Designing a minibinder against the laccase domain protein YfiH

The target is the laccase domain protein YfiH from unclassified Acidobacteriota.

Target sequence: MARPALSPVRDLDPAGLRVLAPERWCDRAAGVRVCFSGAEGGGELPATIAAVEPAGTGVSWLRQVHGRTVVAIRTERGECGEGDALVSSAQGLALAVVTADCVPVLIGGDGWIAAVHAGWRGVVAGVVTEALARLPGSPAARTAWIGPAIGPCCYEVGEEVAAALAVATSAAVIRRGAGAVRPHADLGRAVAHQLAAGGVGEIRRLGLCTRCGGAGLHSYRRDGRRAGRNVSWIVRD

Starting binder: MRIYEFRLRHRGKDYIVYLIRLDDEAFVGFKTEDGSLIRSFFRSEFSRLSDYFSKRQARYIRRRFRKFVRRR

Structure prediction before any mutation:
Amino acid sequence: MARPALSPVRDLDPAGLRVLAPERWCDRAAGVRVCFSGAEGGGELPATIAAVEPAGTGVSWLRQVHGRTVVAIRTERGECGEGDALVSSAQGLALAVVTADCVPVLIGGDGWIAAVHAGWRGVVAGVVTEALARLPGSPAARTAWIGPAIGPCCYEVGEEVAAALAVATSAAVIRRGAGAVRPHADLGRAVAHQLAAGGVGEIRRLGLCTRCGGAGLHSYRRDGRRAGRNVSWIVRD
Amino acid sequence: MRIYEFRLRHRGKDYIVYLIRLDDEAFVGFKTEDGSLIRSFFRSEFSRLSDYFSKRQARYIRRRFRKFVRRR
Repeated sequence: MARPALSPVRDLDPAGLRVLAPERWCDRAAGVRVCFSGAEGGGELPATIAAVEPAGTGVSWLRQVHGRTVVAIRTERGECGEGDALVSSAQGLALAVVTADCVPVLIGGDGWIAAVHAGWRGVVAGVVTEALARLPGSPAARTAWIGPAIGPCCYEVGEEVAAALAVATSAAVIRRGAGAVRPHADLGRAVAHQLAAGGVGEIRRLGLCTRCGGAGLHSYRRDGRRAGRNVSWIVRD
Repeated sequence: MRIYEFRLRHRGKDYIVYLIRLDDEAFVGFKTEDGSLIRSFFRSEFSRLSDYFSKRQARYIRRRFRKFVRRR
């Protein structure tokens, strides 16, 4: 019998997670390490990760296309094809995603890891739910981390996008003002809703807005084509 | 982007089924009204609809999907 209550989201305190740089936050649970990194890394995946992880740790990432494709990684390193989520059980291998406003989602537990890039298109198409489905075993054994993303304070969307997010998740992720004010979307909450509906045992959120939370986080909405990329990764302990 | 939704009841649960065309792709999603279950499938995965709906309902969803993708 499915319980109607969704897993609560634990909001993380950024000050307690800061590691070695002003815009780098790391956490540990469920046999994995996770990190979210902003401008201090410059958006270069191998160098950013090498500053934190032991020598010899491999890195896998994808050419992200805002879709729902999940790529399973056994030993592959570097750019491992086209897609928006990676899953693996390998040790010594970091799975990485890059963002500038979209939601980085890191999922670990029971010997498995996943890294997900979730923009509004990916959320609507089900990239989070597909990543969960590709992880063997019970979702109750998973911990998921939702990293910095554009917040509802800043994320103005068109009516069609708001409708799509609401139908695919919940109307509660859309914030509406009076009169002619366009809707704002809470992508992080939309992701949390899908993780909870997927039965994830624990959900943690680093609720920093990439646009207005400081110059140290990259934002496409703020900087356009000049924006760098925030780097987020997960690796087994 | 186009969205079409309808309701189905199966084994005492109410589902919202939604059809979405997103650029060049279309898919079926569904959720329980209380939000405790959410899934979505590409056409190539439609055999999995029978895990959640009766054969008759799955056939209905496939018919609605075909009409949805043919209309502009």

All structures and binding effects described here come from computational prediction, not from laboratory measurement.

1. Does the F27I variant retain, exceed or fall short of the starting binder's predicted binding? Result: It falls short. The binder's Phe27, on strand 3, rests against the target's Val124 and Ala125, whereas isoleucine only grazes Val124. Binder Ile20 also loses Val124, among other shifts. The shorter, branched side chain probably covers this nonpolar patch less well than a ring.

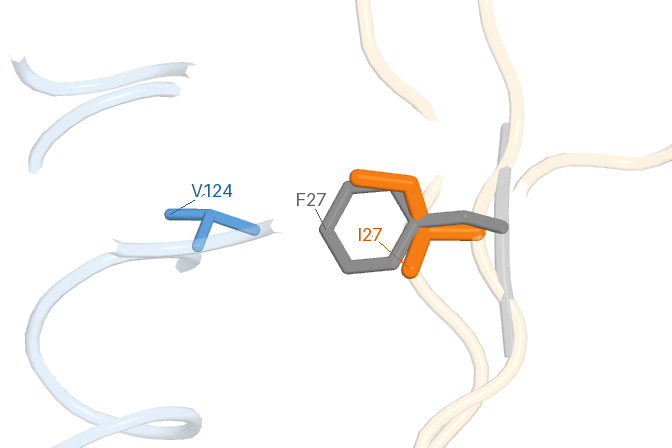
F27I near target Val124, with the old binder laid onto the new pose, the old side chain gray, the new one orange and target residues blue. Dashes in these pictures mark polar contacts in a single prediction; the discussion ignores those that don't recur across predictions.

2. Is I38M/S40T a predicted improvement over the running best? Result: Yes, and both edits carry forward. On strand 4, Ile38 reaches only the target's Ala197, while the longer, flexible methionine also meets Thr169, His193 and Gln194. Ser40 hydrogen-bonds to the backbone of target Ala125; in this model, threonine nestles against that residue instead. Broader packing may explain the gain, but neither edit is tested alone.

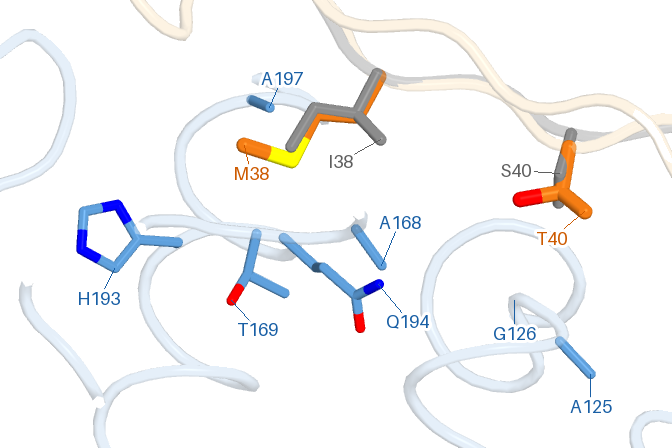
I38M/S40T with target Ala125, Thr169, His193, Gln194 and Ala197.

3. Is K31R predicted to give a better, worse or equivalent binder? Result: A better binder, and the new running best. Lys31, on strand 3, hydrogen-bonds to the target backbone at Ala166, Val167 and Thr169. Arginine keeps the bonds to Ala166 and Val167 and lies against Thr169. Its broad, charged tip plausibly suits backbone carbonyls while adding packing surface.

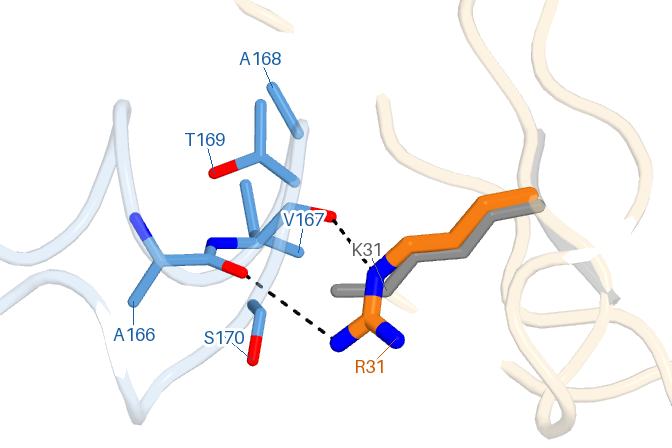
K31R with target Ala166, Val167 and Thr169.

4. Does E5T/Y18W compromise predicted binding? Result: Yes, severely. On strand 1, threonine touches the target's Val167 as Glu5 does. On strand 2, tryptophan keeps Tyr18's contacts with Val167 and Ala168. However, binder Arg31 loses its bond to Ala166, and both Arg31 and Met38 lose Thr169. This variant alone cannot separate the edits' effects.

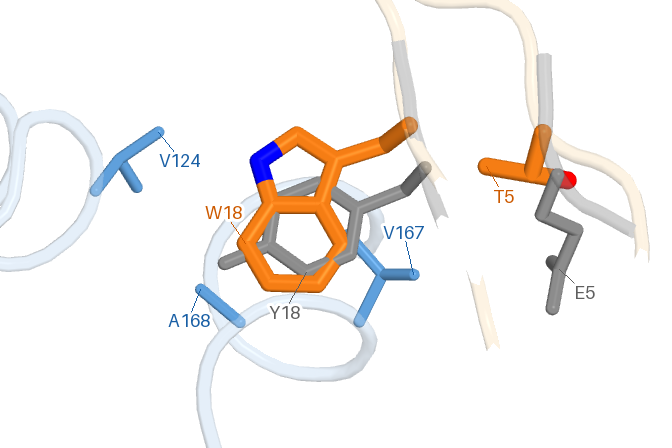
E5T/Y18W with target Val124, Val167 and Ala168.

5. Does Y18W alone push predicted affinity up or down? Result: Far down. Tryptophan still meets the target's Val167 and Ala168, but binder Arg31 and Met38 lose the same contacts as before. Y18W therefore suffices for a large drop, perhaps because its bulkier ring unsettles the neighboring fit.

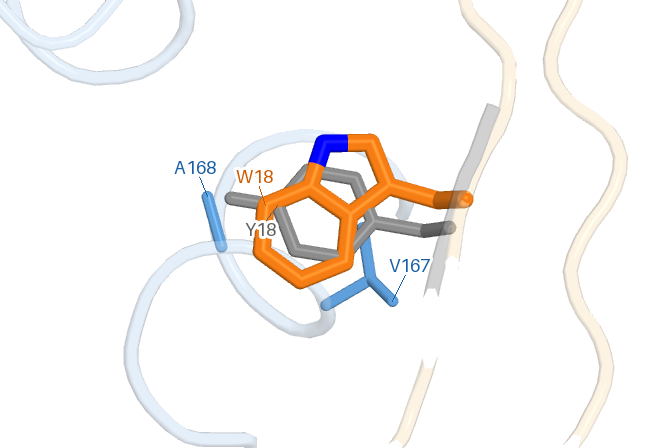
Y18W with target Val167 and Ala168.

6. Does R31A retain, exceed or fall short of the running best's predicted binding? Result: It falls far short. The binder has no reliable modelled placement, so its new contacts are unknown. Alanine's methyl group cannot reproduce Arg31's hydrogen bonds to the backbone of target Ala166 and Val167, which likely help anchor the binder.

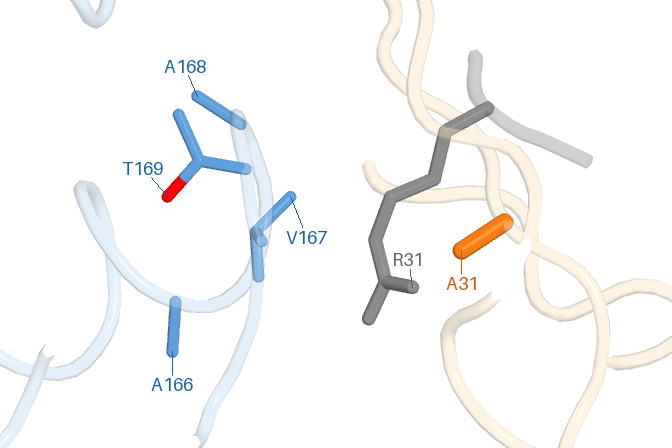
R31A with target Ala166, Val167 and Thr169.

7. Is R31Y a predicted improvement over the running best? Result: No, a large step backward, again with an uncertain binding arrangement. Tyrosine offers bulk and a hydroxyl, but lacks the charge and flexibility of lysine and arginine. Size alone seems insufficient beside this stretch of target backbone.

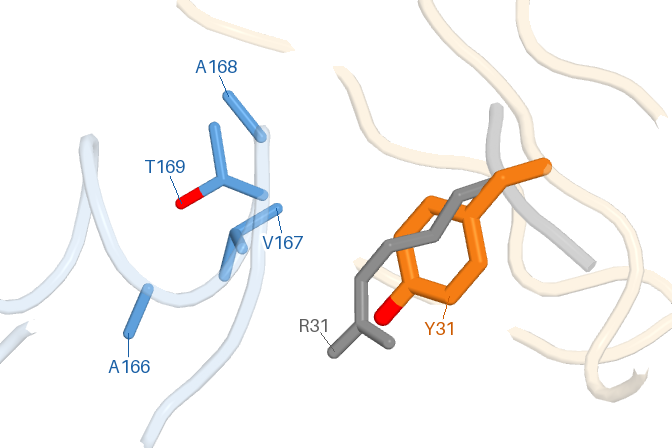
R31Y with target Ala166, Val167 and Thr169.

8. Does L37A make a better, worse or equivalent binder in the model? Result: A better one, and the edit is kept. Leu37, on strand 4, only brushes the target's Ala197, as does alanine. Binder Arg31 even gives up its bond to Ala166, so these contacts do not explain the gain.

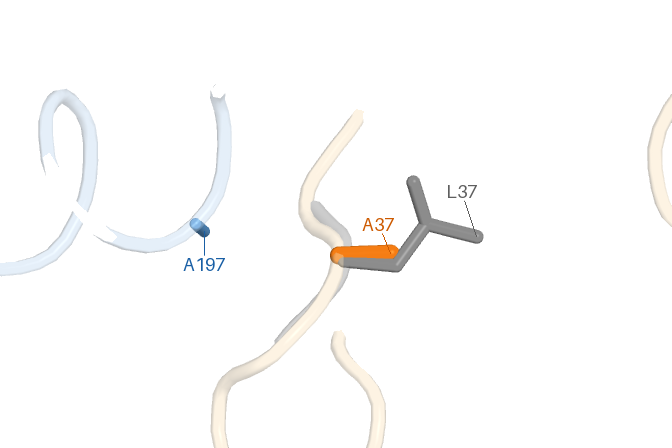
L37A with target Ala197.

9. Does F27I compromise predicted binding in the current running best? Result: Yes, it does. Isoleucine holds on to the target's Val124 but loses Ala125. Binder Thr40, which in the running best hydrogen-bonds to target Arg68 and the Ala125 backbone, loses those bonds. Phenylalanine again appears to span the patch better.

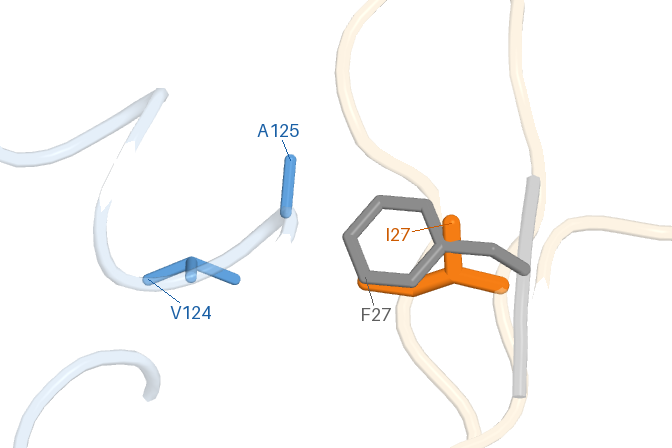
F27I with target Val124 and Ala125.

10. Which way does R21F move predicted affinity? Result: Sharply down. Neither Arg21 nor phenylalanine, on strand 2, makes lasting contact with the target. Yet binder Met1 loses its backbone hydrogen bond to target Glu160, and Arg31 loses Thr169. The effect is presumably indirect, perhaps through the binder's own fold.

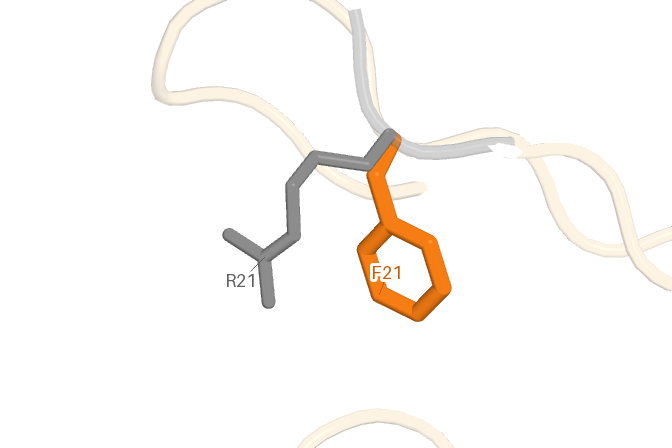
R21F, with no target residue close enough to be drawn.

11. Does R2K/Y18W retain, exceed or fall short of the running best's predicted binding? Result: It falls far short. Position 2, on strand 1, stays clear of the target as arginine or lysine. Trp18 keeps target Val167 and Ala168, but binder Met1 loses its bond to Glu160, and Thr40 its bonds to Arg68 and Ala125. Tryptophan is the likelier cause, given its earlier result alone.

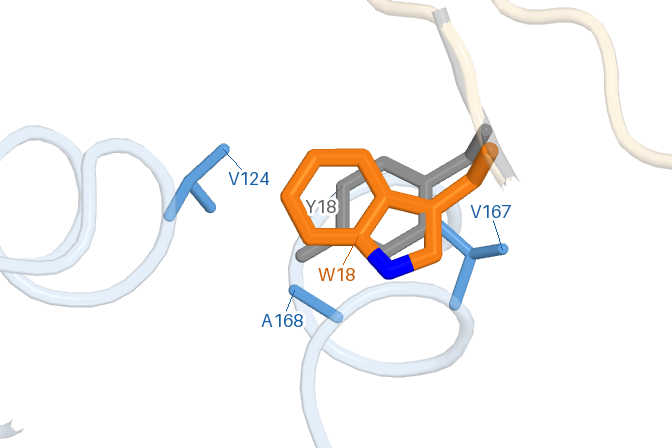
Y18W with target Val124, Val167 and Ala168.

12. Is Y18W alone a predicted improvement now that L37A is present? Result: No, a large step backward. Tryptophan adds the target's Val124 to Val167 and Ala168, but binder Phe27 loses Val124. The Met1 bond to Glu160 and the Thr40 bond to Arg68 also vanish. The larger ring seems to gain contact at its neighbors' expense.

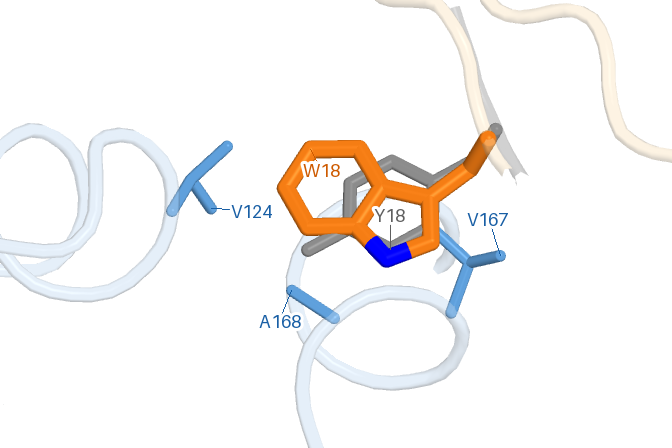
Y18W with target Val124, Val167 and Ala168.

13. Is Y18W/F42Y predicted to be better, worse or equivalent? Result: Much worse. In a binder loop, tyrosine lies against the target's Arg68 just as Phe42 does, and Trp18 keeps Val167 and Ala168. Binder Arg31 and Met38 lose Thr169, and Met1 loses its bond to Glu160. F42Y does not rescue the tryptophan, and its own effect remains unknown.

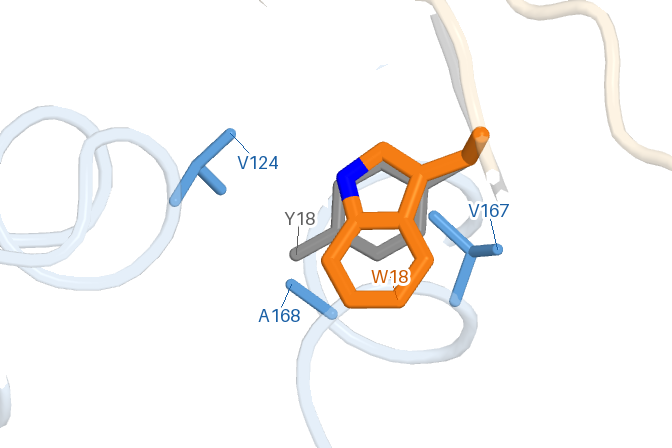
Y18W with target Val124, Val167 and Ala168.

14. Does R48N compromise predicted binding? Result: No, it stays about the same, and the running best keeps Arg48. This residue, on helix 1, sits near the target's similarly charged Arg68, while neutral asparagine makes no persistent contact. Any repulsion is probably too weak to matter.

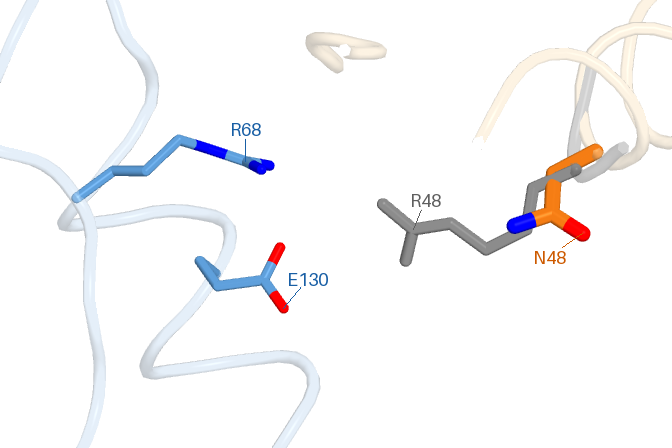
R48N with target Arg68 and Glu130.

15. Does Y18M push predicted affinity up or down? Result: Far down, with no dependable placement on the target. Methionine is nonpolar but lacks the flat ring and hydroxyl of Tyr18, which lies against target Val167 and Ala168. Hydrophobicity alone is apparently not enough.

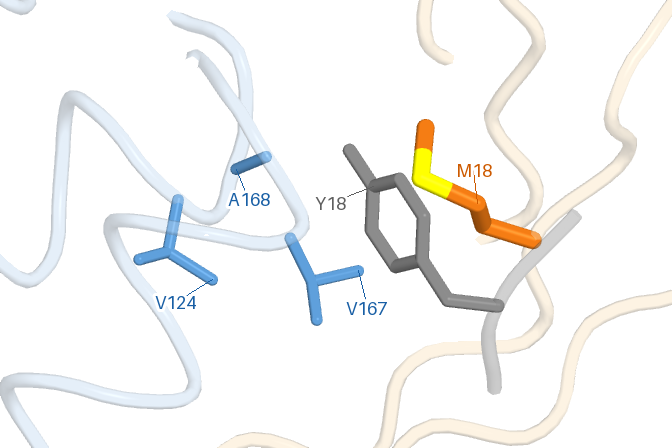
Y18M with target Val124, Val167 and Ala168.

16. Does Y18S retain, exceed or fall short of the running best's predicted binding? Result: It falls far short, and the binder's position is again uncertain. Serine keeps a hydroxyl but has little surface to offer target Val167 and Ala168. Together with tryptophan and methionine, this suggests the site needs tyrosine's particular size and shape.

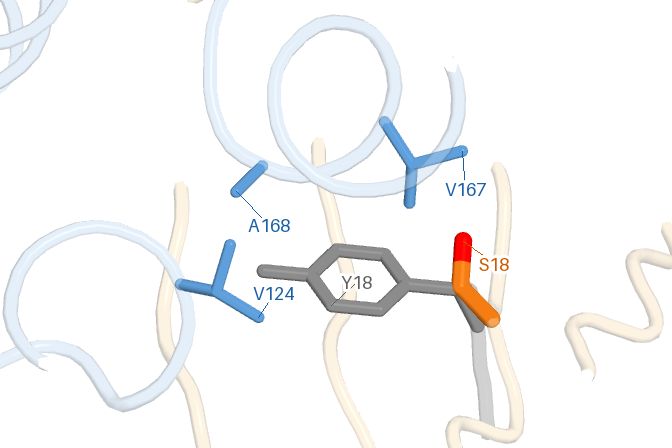
Y18S with target Val124, Val167 and Ala168.

The overall best design carries K31R/L37A/I38M/S40T. It is predicted to bind far better than the starting binder, with a confidently modelled interface.

Final binder: MRIYEFRLRHRGKDYIVYLIRLDDEAFVGFRTEDGSAMRTFFRSEFSRLSDYFSKRQARYIRRRFRKFVRRR

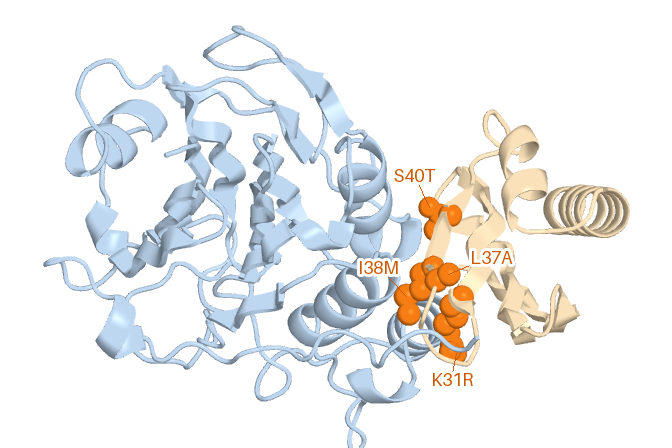
The final complex, with the target pale blue, the binder pale orange and side chains that differ from the start as orange spheres.

What does this target want from a binder? The predictions favor well-fitted aromatic rings over its small nonpolar helical residues: binder Tyr18 against Val167 and Ala168, and Phe27 against Val124 and Ala125. Position 31 favors a long, positive hydrogen-bond donor for the backbone around target Val167, with arginine ahead of lysine. Met38 and Thr40 are favored as a pair, the former reaching target Thr169, His193, Gln194 and Ala197, the latter bonding to Arg68 and Ala125. Position 37 prefers alanine to leucine.

The modelled interface also includes binder Met1 and Leu22 against target Trp120, and salt bridges from binder Asp23 to Arg121 and Glu45 to Arg68, although no variant edits these positions. The predictions argue against tryptophan, methionine or serine at 18, isoleucine at 27, and alanine or tyrosine at 31. They also favor keeping Arg21 over phenylalanine, even though it lies outside the interface.